Scientist: The target is a PAS and helix-turn-helix domain-containing protein from Burkholderiales, or possibly one domain of it: MCISVDRVIQCANEALASMFGYACPALDGQSFQVLYPTVAEFLRTGERIVPIMSAKGRYSDERIMRRANGELFWCHVSGRALDPQQALGAGVWTFEDVSEKRPVTAELTPREREIAALLVEGKTSKMIARETDLSPRTVEMYRAKLMRKFSASTSTELVHKLMGVTR

The starting binder is a nanobody: EVQLVESGGGLVQPGGSLRLSCTTSTSLRLASKAGWYRQAPGKQRELVASINWAGITEYADSMKGRFTISRDNARNTVFLEMNNLTTEDTAVYYCNARISPNGKRIEDYWGQGTQVTVSS

In silico complex, binder last:
Amino acid sequence: MCISVDRVIQCANEALASMFGYACPALDGQSFQVLYPTVAEFLRTGERIVPIMSAKGRYSDERIMRRANGELFWCHVSGRALDPQQALGAGVWTFEDVSEKRPVTAELTPREREIAALLVEGKTSKMIARETDLSPRTVEMYRAKLMRKFSASTSTELVHKLMGVTR
Amino acid sequence: EVQLVESGGGLVQPGGSLRLSCTTSTSLRLASKAGWYRQAPGKQRELVASINWAGITEYADSMKGRFTISRDNARNTVFLEMNNLTTEDTAVYYCNARISPNGKRIEDYWGQGTQVTVSS
């Protein structure tokens, strides 16, 4: 768990630091950027967070994140605004390491990881296209790449494998 | 290295207006916060205005209603519109941005400053 201001970690507990492979208090004063696989993913996730936090004062998803040693892992992330009237200023964020149930077994590009996360949330190609500012054809291209990488012959089978039920 | 370059300062009459610009050498989208500070001769550097990653602005009390901060991420530029200037606004204006350029610890970066002089 941590408290953030302007996407900068103000204080992180020992459990959060250990989960990401940092010595406590090494995350204090760090941007959330250090926890993402790439800068592009950090920026685009922020764009998706803004409208939801503004409307509801809370946000959650599951995504692939990055440890200090470079290892990628599935993480369940939840956030709440500290002040509902200033929802995009300060927040409390919790992180759950789900790597034991859902290992990262394929090398994915930044866009493939983002598409995979949205598929795990149950979103359609149309919804994914809107949320990523991609064409539906481009989203289908990424779905096909993911299906090949996971040896899935249907979209249902792909989601099943992304959830970590089979190898 | 992250560099910030200010422009738009100069000499202006009381009641006049100026628009300051600050261009960053890296993507402004990486800034958790950017803003403007000023320092008059013999005084401490003070906040004028800031704008965070989500567009939330903050103003020093004396600037509220007269000054407007904005950002253009496509041009990597932060603007300060200054209206109804008085001689008390005479200072060097500094651009600041808080950025983590390599995914490392977030740091403050400063421009060299631009002079604003308000006199009749």

Where does it sit?

Colleague: Numbering each chain sequentially, the binder's CDR1 meets target Asp6 and a helix bearing Val39, Leu43 and Glu47. CDR2 lies between that helix, Asp6 and the loop around target Leu88, while CDR3 reaches target Val8, Asp28 and Gln30. None of these binders has been made or assayed, so every structure and outcome is a prediction.

Scientist: What does Ile106→Phe do, in the binder's CDR3?

Colleague: Predicted affinity decreases sharply. Ile106 rests against target Val8, whereas the Phe candidate has no reliable placement. The rigid ring may not fit where the branched chain does.

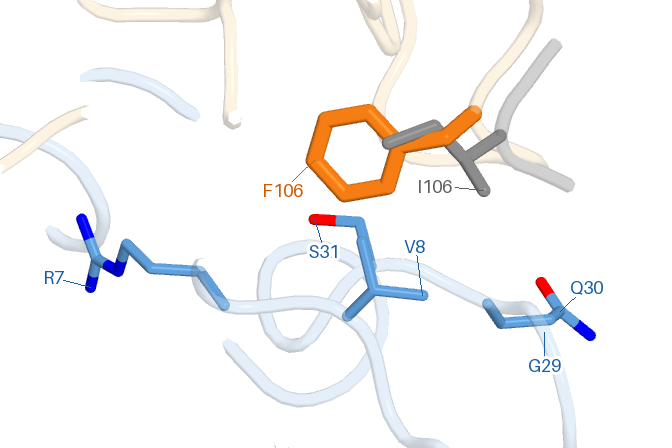
Ile106→Phe near target Val8 and Ser31, with the old side chain gray, the new one orange and target residues blue. Dashes in these pictures mark polar contacts in a single prediction; some don't hold up in repeat predictions, and the text doesn't count them.

Scientist: And Trp53→Val, in CDR2?

Colleague: That is a large predicted loss. Trp53 spans target Asp6, Arg7, Gly46, Val50 and Leu88. Valine is probably too small to bridge them, and the complex no longer has a dependable pose.

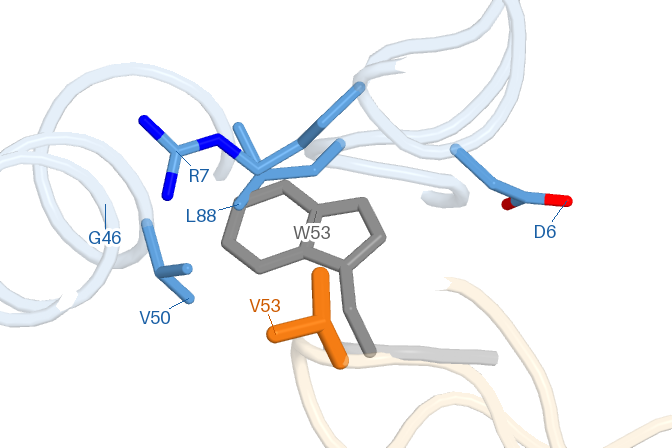
Trp53→Val among target Asp6, Arg7, Gly46, Val50 and Leu88.

Scientist: How about Lys33→Arg, in CDR1?

Colleague: Predicted affinity increases, and this candidate becomes the parent, the best design so far and the basis for further mutations. Lysine forms a salt bridge with target Asp6. Arginine keeps it and also packs against Asp6, its flat guanidinium group plausibly covering the carboxylate better.

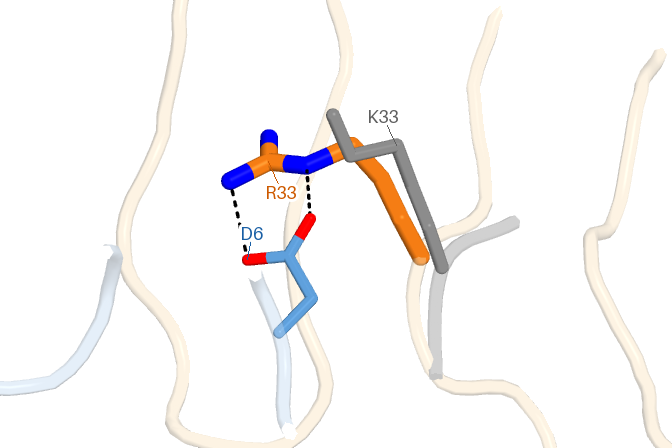
Lys33→Arg beside target Asp6.

Scientist: What comes of Gly103→Val, in CDR3?

Colleague: Predicted affinity is essentially unchanged, so the parent stays. Glycine only grazes target Gln33 and Val34. Valine brushes those and Arg66, apparently burying too little surface to matter.

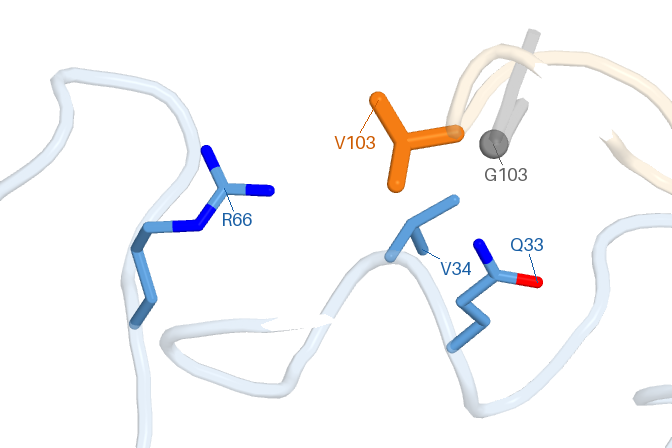
Gly103→Val near target Gln33, Val34 and Arg66.

Scientist: And Trp53→Asn?

Colleague: It is a much poorer predicted binder. Of tryptophan's partners, asparagine keeps only target Arg7. Binder Ala54 picks up target Val50, but Asn52 loses its hydrogen bond to the backbone of target Leu88, and Ile56 stops packing on that leucine. The ring seems to support its neighbors' contacts too.

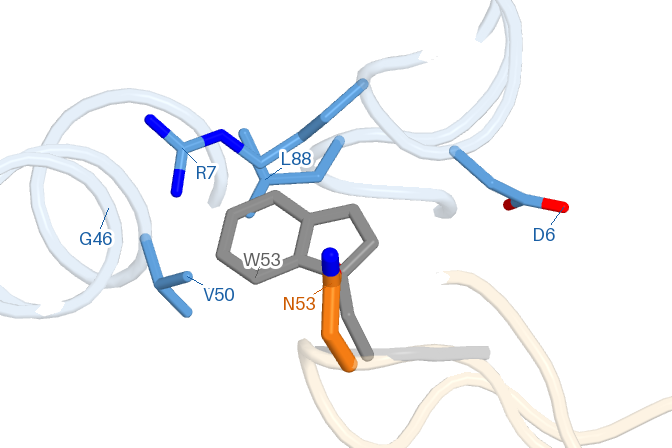
Trp53→Asn with target Asp6, Arg7, Gly46, Val50 and Leu88.

Scientist: What about Ile106→Tyr?

Colleague: That gives a predicted loss. Tyrosine still touches target Val8 and adds packing and a hydrogen bond with Ser31. Binder Lys104 gains a backbone hydrogen bond with Ser31 and packs on target Val34, while Asn52 loses its packing on target Asp6. The added contacts don't account for the decline, though fitting in a ring may carry a cost, as with Phe.

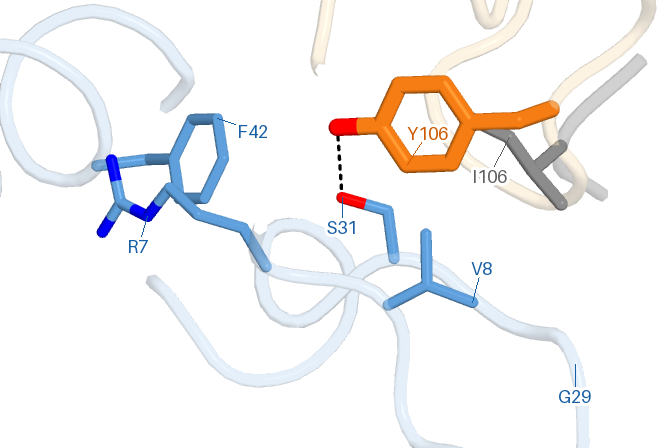
Ile106→Tyr near target Val8, Ser31 and Phe42.

Scientist: How does Ile56→Glu fare, in CDR2?

Colleague: It is a better predicted binder and replaces the parent, with Arg33 retained. Isoleucine packs against target Gln86 and Leu88. Glutamate does the same while hydrogen bonding to the backbone of Ala87, Leu88 and Gly89, and binder Thr57 gains a bond from its own backbone to Gln86. The loop probably presents amide NH groups that suit a carboxylate.

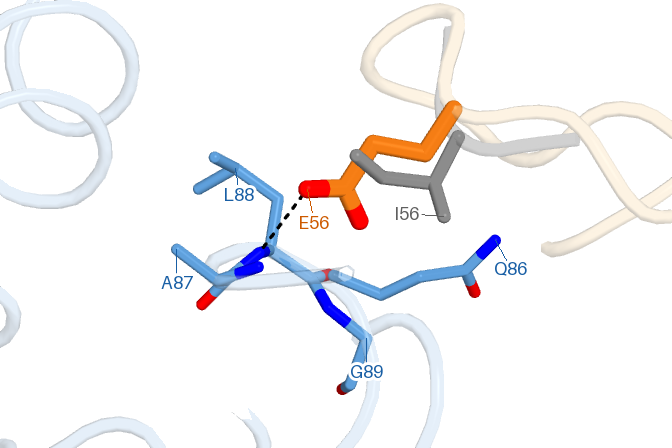
Ile56→Glu beside the target loop of Gln86, Ala87, Leu88 and Gly89.

Scientist: What happens with Ser32→Tyr, in CDR1?

Colleague: Predicted affinity decreases steeply. Serine touches just target Asp6. Tyrosine also reaches Arg7, Ser31 and Phe42, and hydrogen bonds to Ser31 and Gln33. Crowding could be the cause, but the contacts alone don't explain the loss.

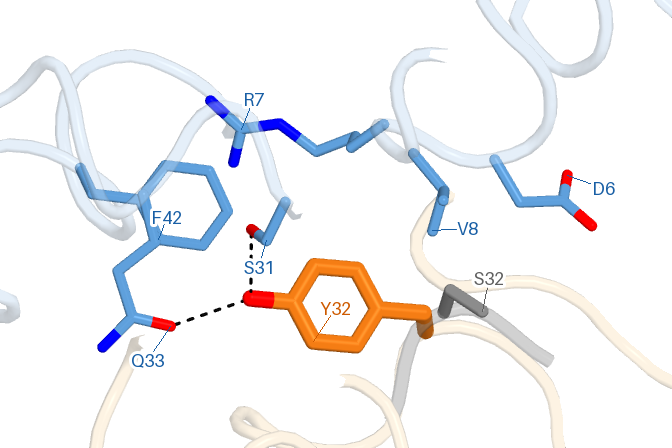
Ser32→Tyr among target Asp6, Arg7, Ser31, Gln33 and Phe42.

Scientist: And Lys104→Asn, in CDR3?

Colleague: The predicted loss is large. Lysine makes only glancing contact with target Gln30, yet the Asn candidate cannot be placed with confidence. So light a contact is no explanation; perhaps the charge or the shape of CDR3 matters.

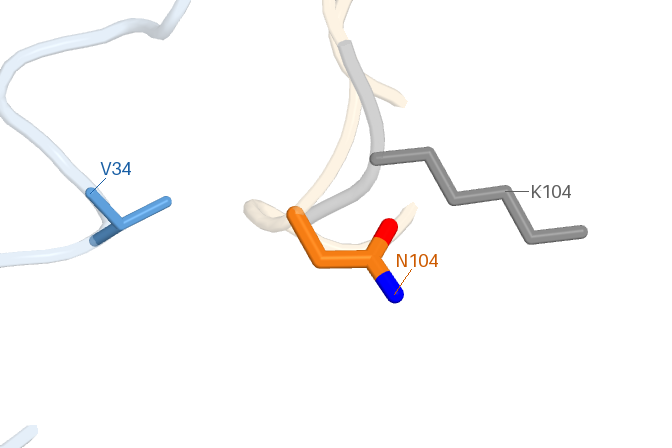
Lys104→Asn near target Val34, with the variant laid onto the parent's pose.

Scientist: What does Glu56→Gly do?

Colleague: Predicted affinity decreases. Glutamate's packing and hydrogen bonds along target Gln86 to Gly89 vanish, and glycine makes no lasting contact. Binder Trp53 also loses its packing on Leu88, and Thr57 its bond to Gln86, suggesting that glutamate steadies this stretch of CDR2 against the loop.

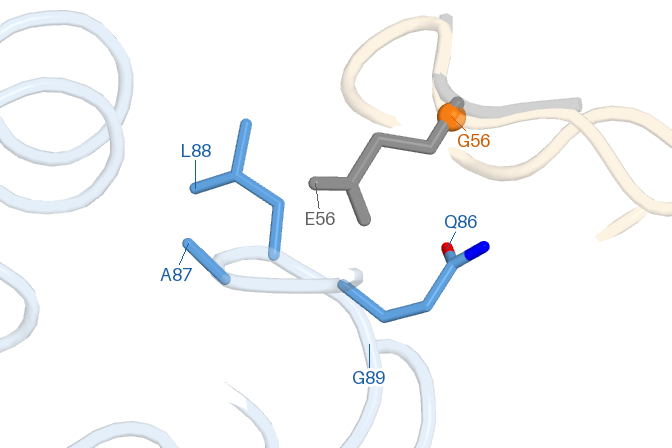
Glu56→Gly beside target Gln86, Ala87, Leu88 and Gly89.

Scientist: How about Trp53→Thr?

Colleague: That makes a far poorer predicted binder. In this parent, tryptophan adds a hydrogen bond with the backbone of target Leu88 to its broad packing. Threonine merely skims Leu88, and the pose shifts. Binder Glu56 loses its packing on Leu88 and its bond to Gly89, and Thr57 lets go of Gln86.

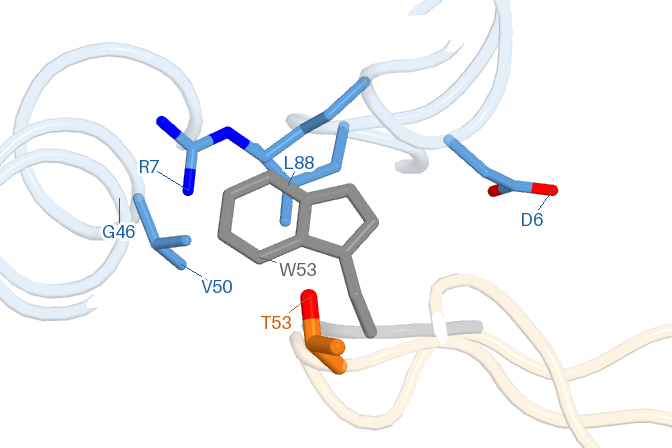
Trp53→Thr with target Asp6, Arg7, Gly46, Val50 and Leu88.

Scientist: And Leu30→Ser, in CDR1?

Colleague: The result is a predicted loss. Leucine lies against Leu43 on the target's helix. With serine the binder adopts a different pose, where this residue only brushes target Val50, Pro51 and Ser54. The leucine pairing probably helps fix the binder's orientation.

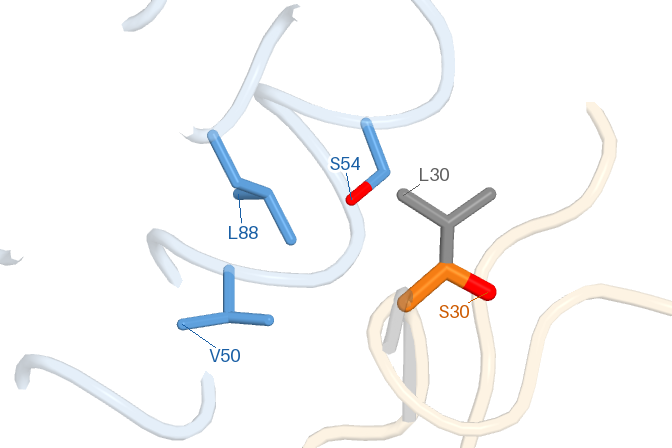
Leu30→Ser near target Val50, Ser54 and Leu88, with the old binder laid onto the new pose.

Scientist: What comes of Arg105→Ser, in CDR3?

Colleague: Predicted affinity decreases greatly. Arginine hydrogen bonds to the backbone of target Ala26 and Asp28 and packs on Gly29. Serine holds no stable contact, and the pose moves. Reaching those backbone carbonyls likely takes a long hydrogen bond donor.

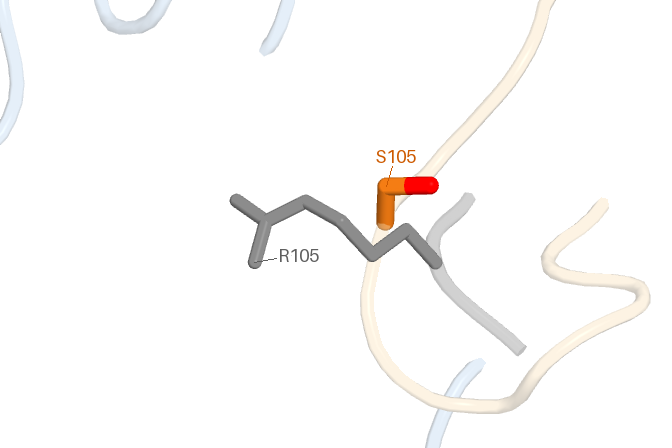
Arg105→Ser, with the old binder laid onto the new pose and no target residue close enough to draw.

Scientist: What about Trp53→Leu?

Colleague: It brings a large predicted loss. Tryptophan's packing and hydrogen bond give way to faint contact with target Arg7 and Leu88. Binder Ala54 gains target Val50 and Glu56 gains Ala87, but Glu56 loses its Leu88 packing and Gly89 bond, and Thr57 its Gln86 bond. Being hydrophobic appears not to be enough here.

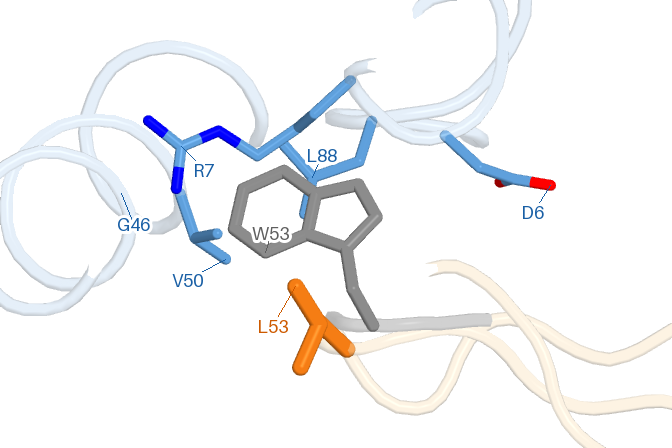
Trp53→Leu among target Asp6, Arg7, Gly46, Val50 and Leu88.

Scientist: And Glu107→Gln, in CDR3?

Colleague: That is a predicted gain, and Gln107 joins Arg33 and Glu56 in the new parent. Neither side chain touches the target consistently, so contacts don't explain it. Removing a negative charge might ease repulsion from target Asp6 or Asp28, but that is conjecture.

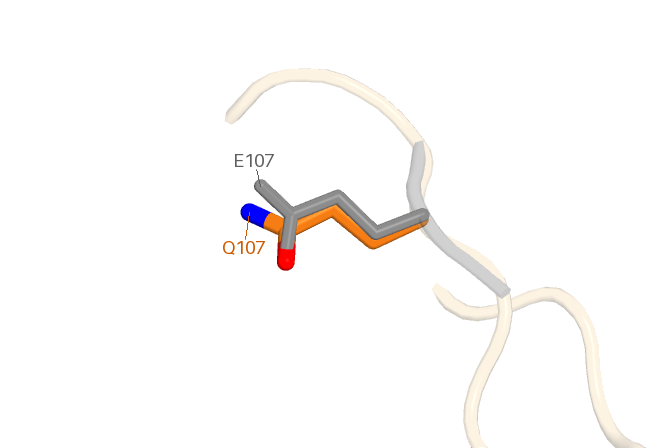
Glu107→Gln, with no target residue close enough to draw.

Scientist: How does Trp53→Leu fare on this parent?

Colleague: Predicted affinity again decreases heavily. Leucine packs only on target Leu88, without tryptophan's hydrogen bond. The contacts of Ala54 with Val50 and Glu56 with Ala87 reappear, but Asn52 loses its bond to Leu88, and Glu56 its Leu88 packing and Gly89 bond.

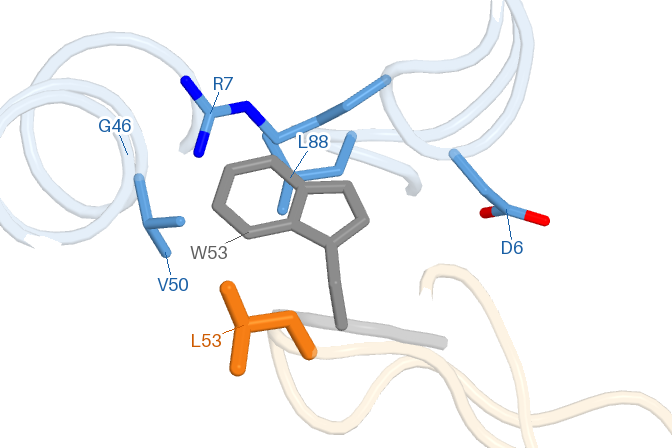
Trp53→Leu in the Gln107 parent, with target Asp6, Arg7, Gly46, Val50 and Leu88.

Scientist: And Ile106→Tyr on the same parent?

Colleague: It is a poorer predicted binder. Isoleucine here packs on target Val8 and shares a backbone-to-backbone hydrogen bond with Gly29. Tyrosine keeps Val8 and packs on and bonds to Ser31, but the Gly29 bond is gone, as is binder Asn52's bond to target Leu88. The ring may be nudging the binder out of its fit.

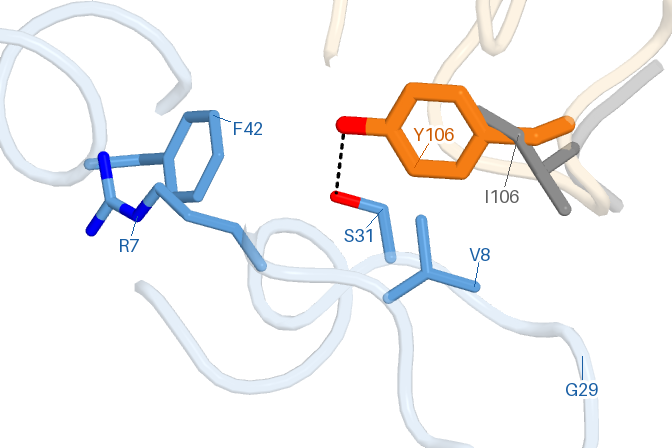
Ile106→Tyr in the Gln107 parent, near target Val8, Gly29 and Ser31.

Scientist: Which design is best overall?

Colleague: The one carrying Lys33→Arg, Ile56→Glu and Glu107→Gln. It is a much better predicted binder than the start, with a confidently modelled interface: EVQLVESGGGLVQPGGSLRLSCTTSTSLRLASRAGWYRQAPGKQRELVASINWAGETEYADSMKGRFTISRDNARNTVFLEMNNLTTEDTAVYYCNARISPNGKRIQDYWGQGTQVTVSS

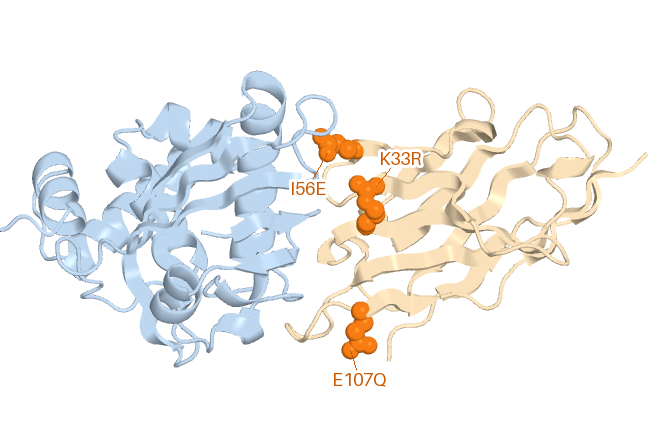
The final complex, target pale blue and binder pale orange, with the side chains that differ from the start as orange spheres.

Scientist: So what does this target want from a binder?

Colleague: The predictions favor tryptophan at binder position 53, spanning target Asp6, Arg7, the helix and Leu88. Around it they favor Arg33 paired with target Asp6, Glu56 bonding to the backbone from Ala87 to Gly89, and hydrophobic Leu30 against Leu43. In CDR3, they favor long Arg105 reaching the backbone near target Asp28 and aliphatic Ile106 on Val8. Lys104 and neutral Gln107 are also preferred, for less evident reasons, while position 103 takes glycine or valine.

They disfavor smaller side chains at 53, whether polar or hydrophobic, and trimming 30, 56 or 105 to serine or glycine. They also disfavor tyrosine at 32 and aromatic rings at 106, even where these add contacts.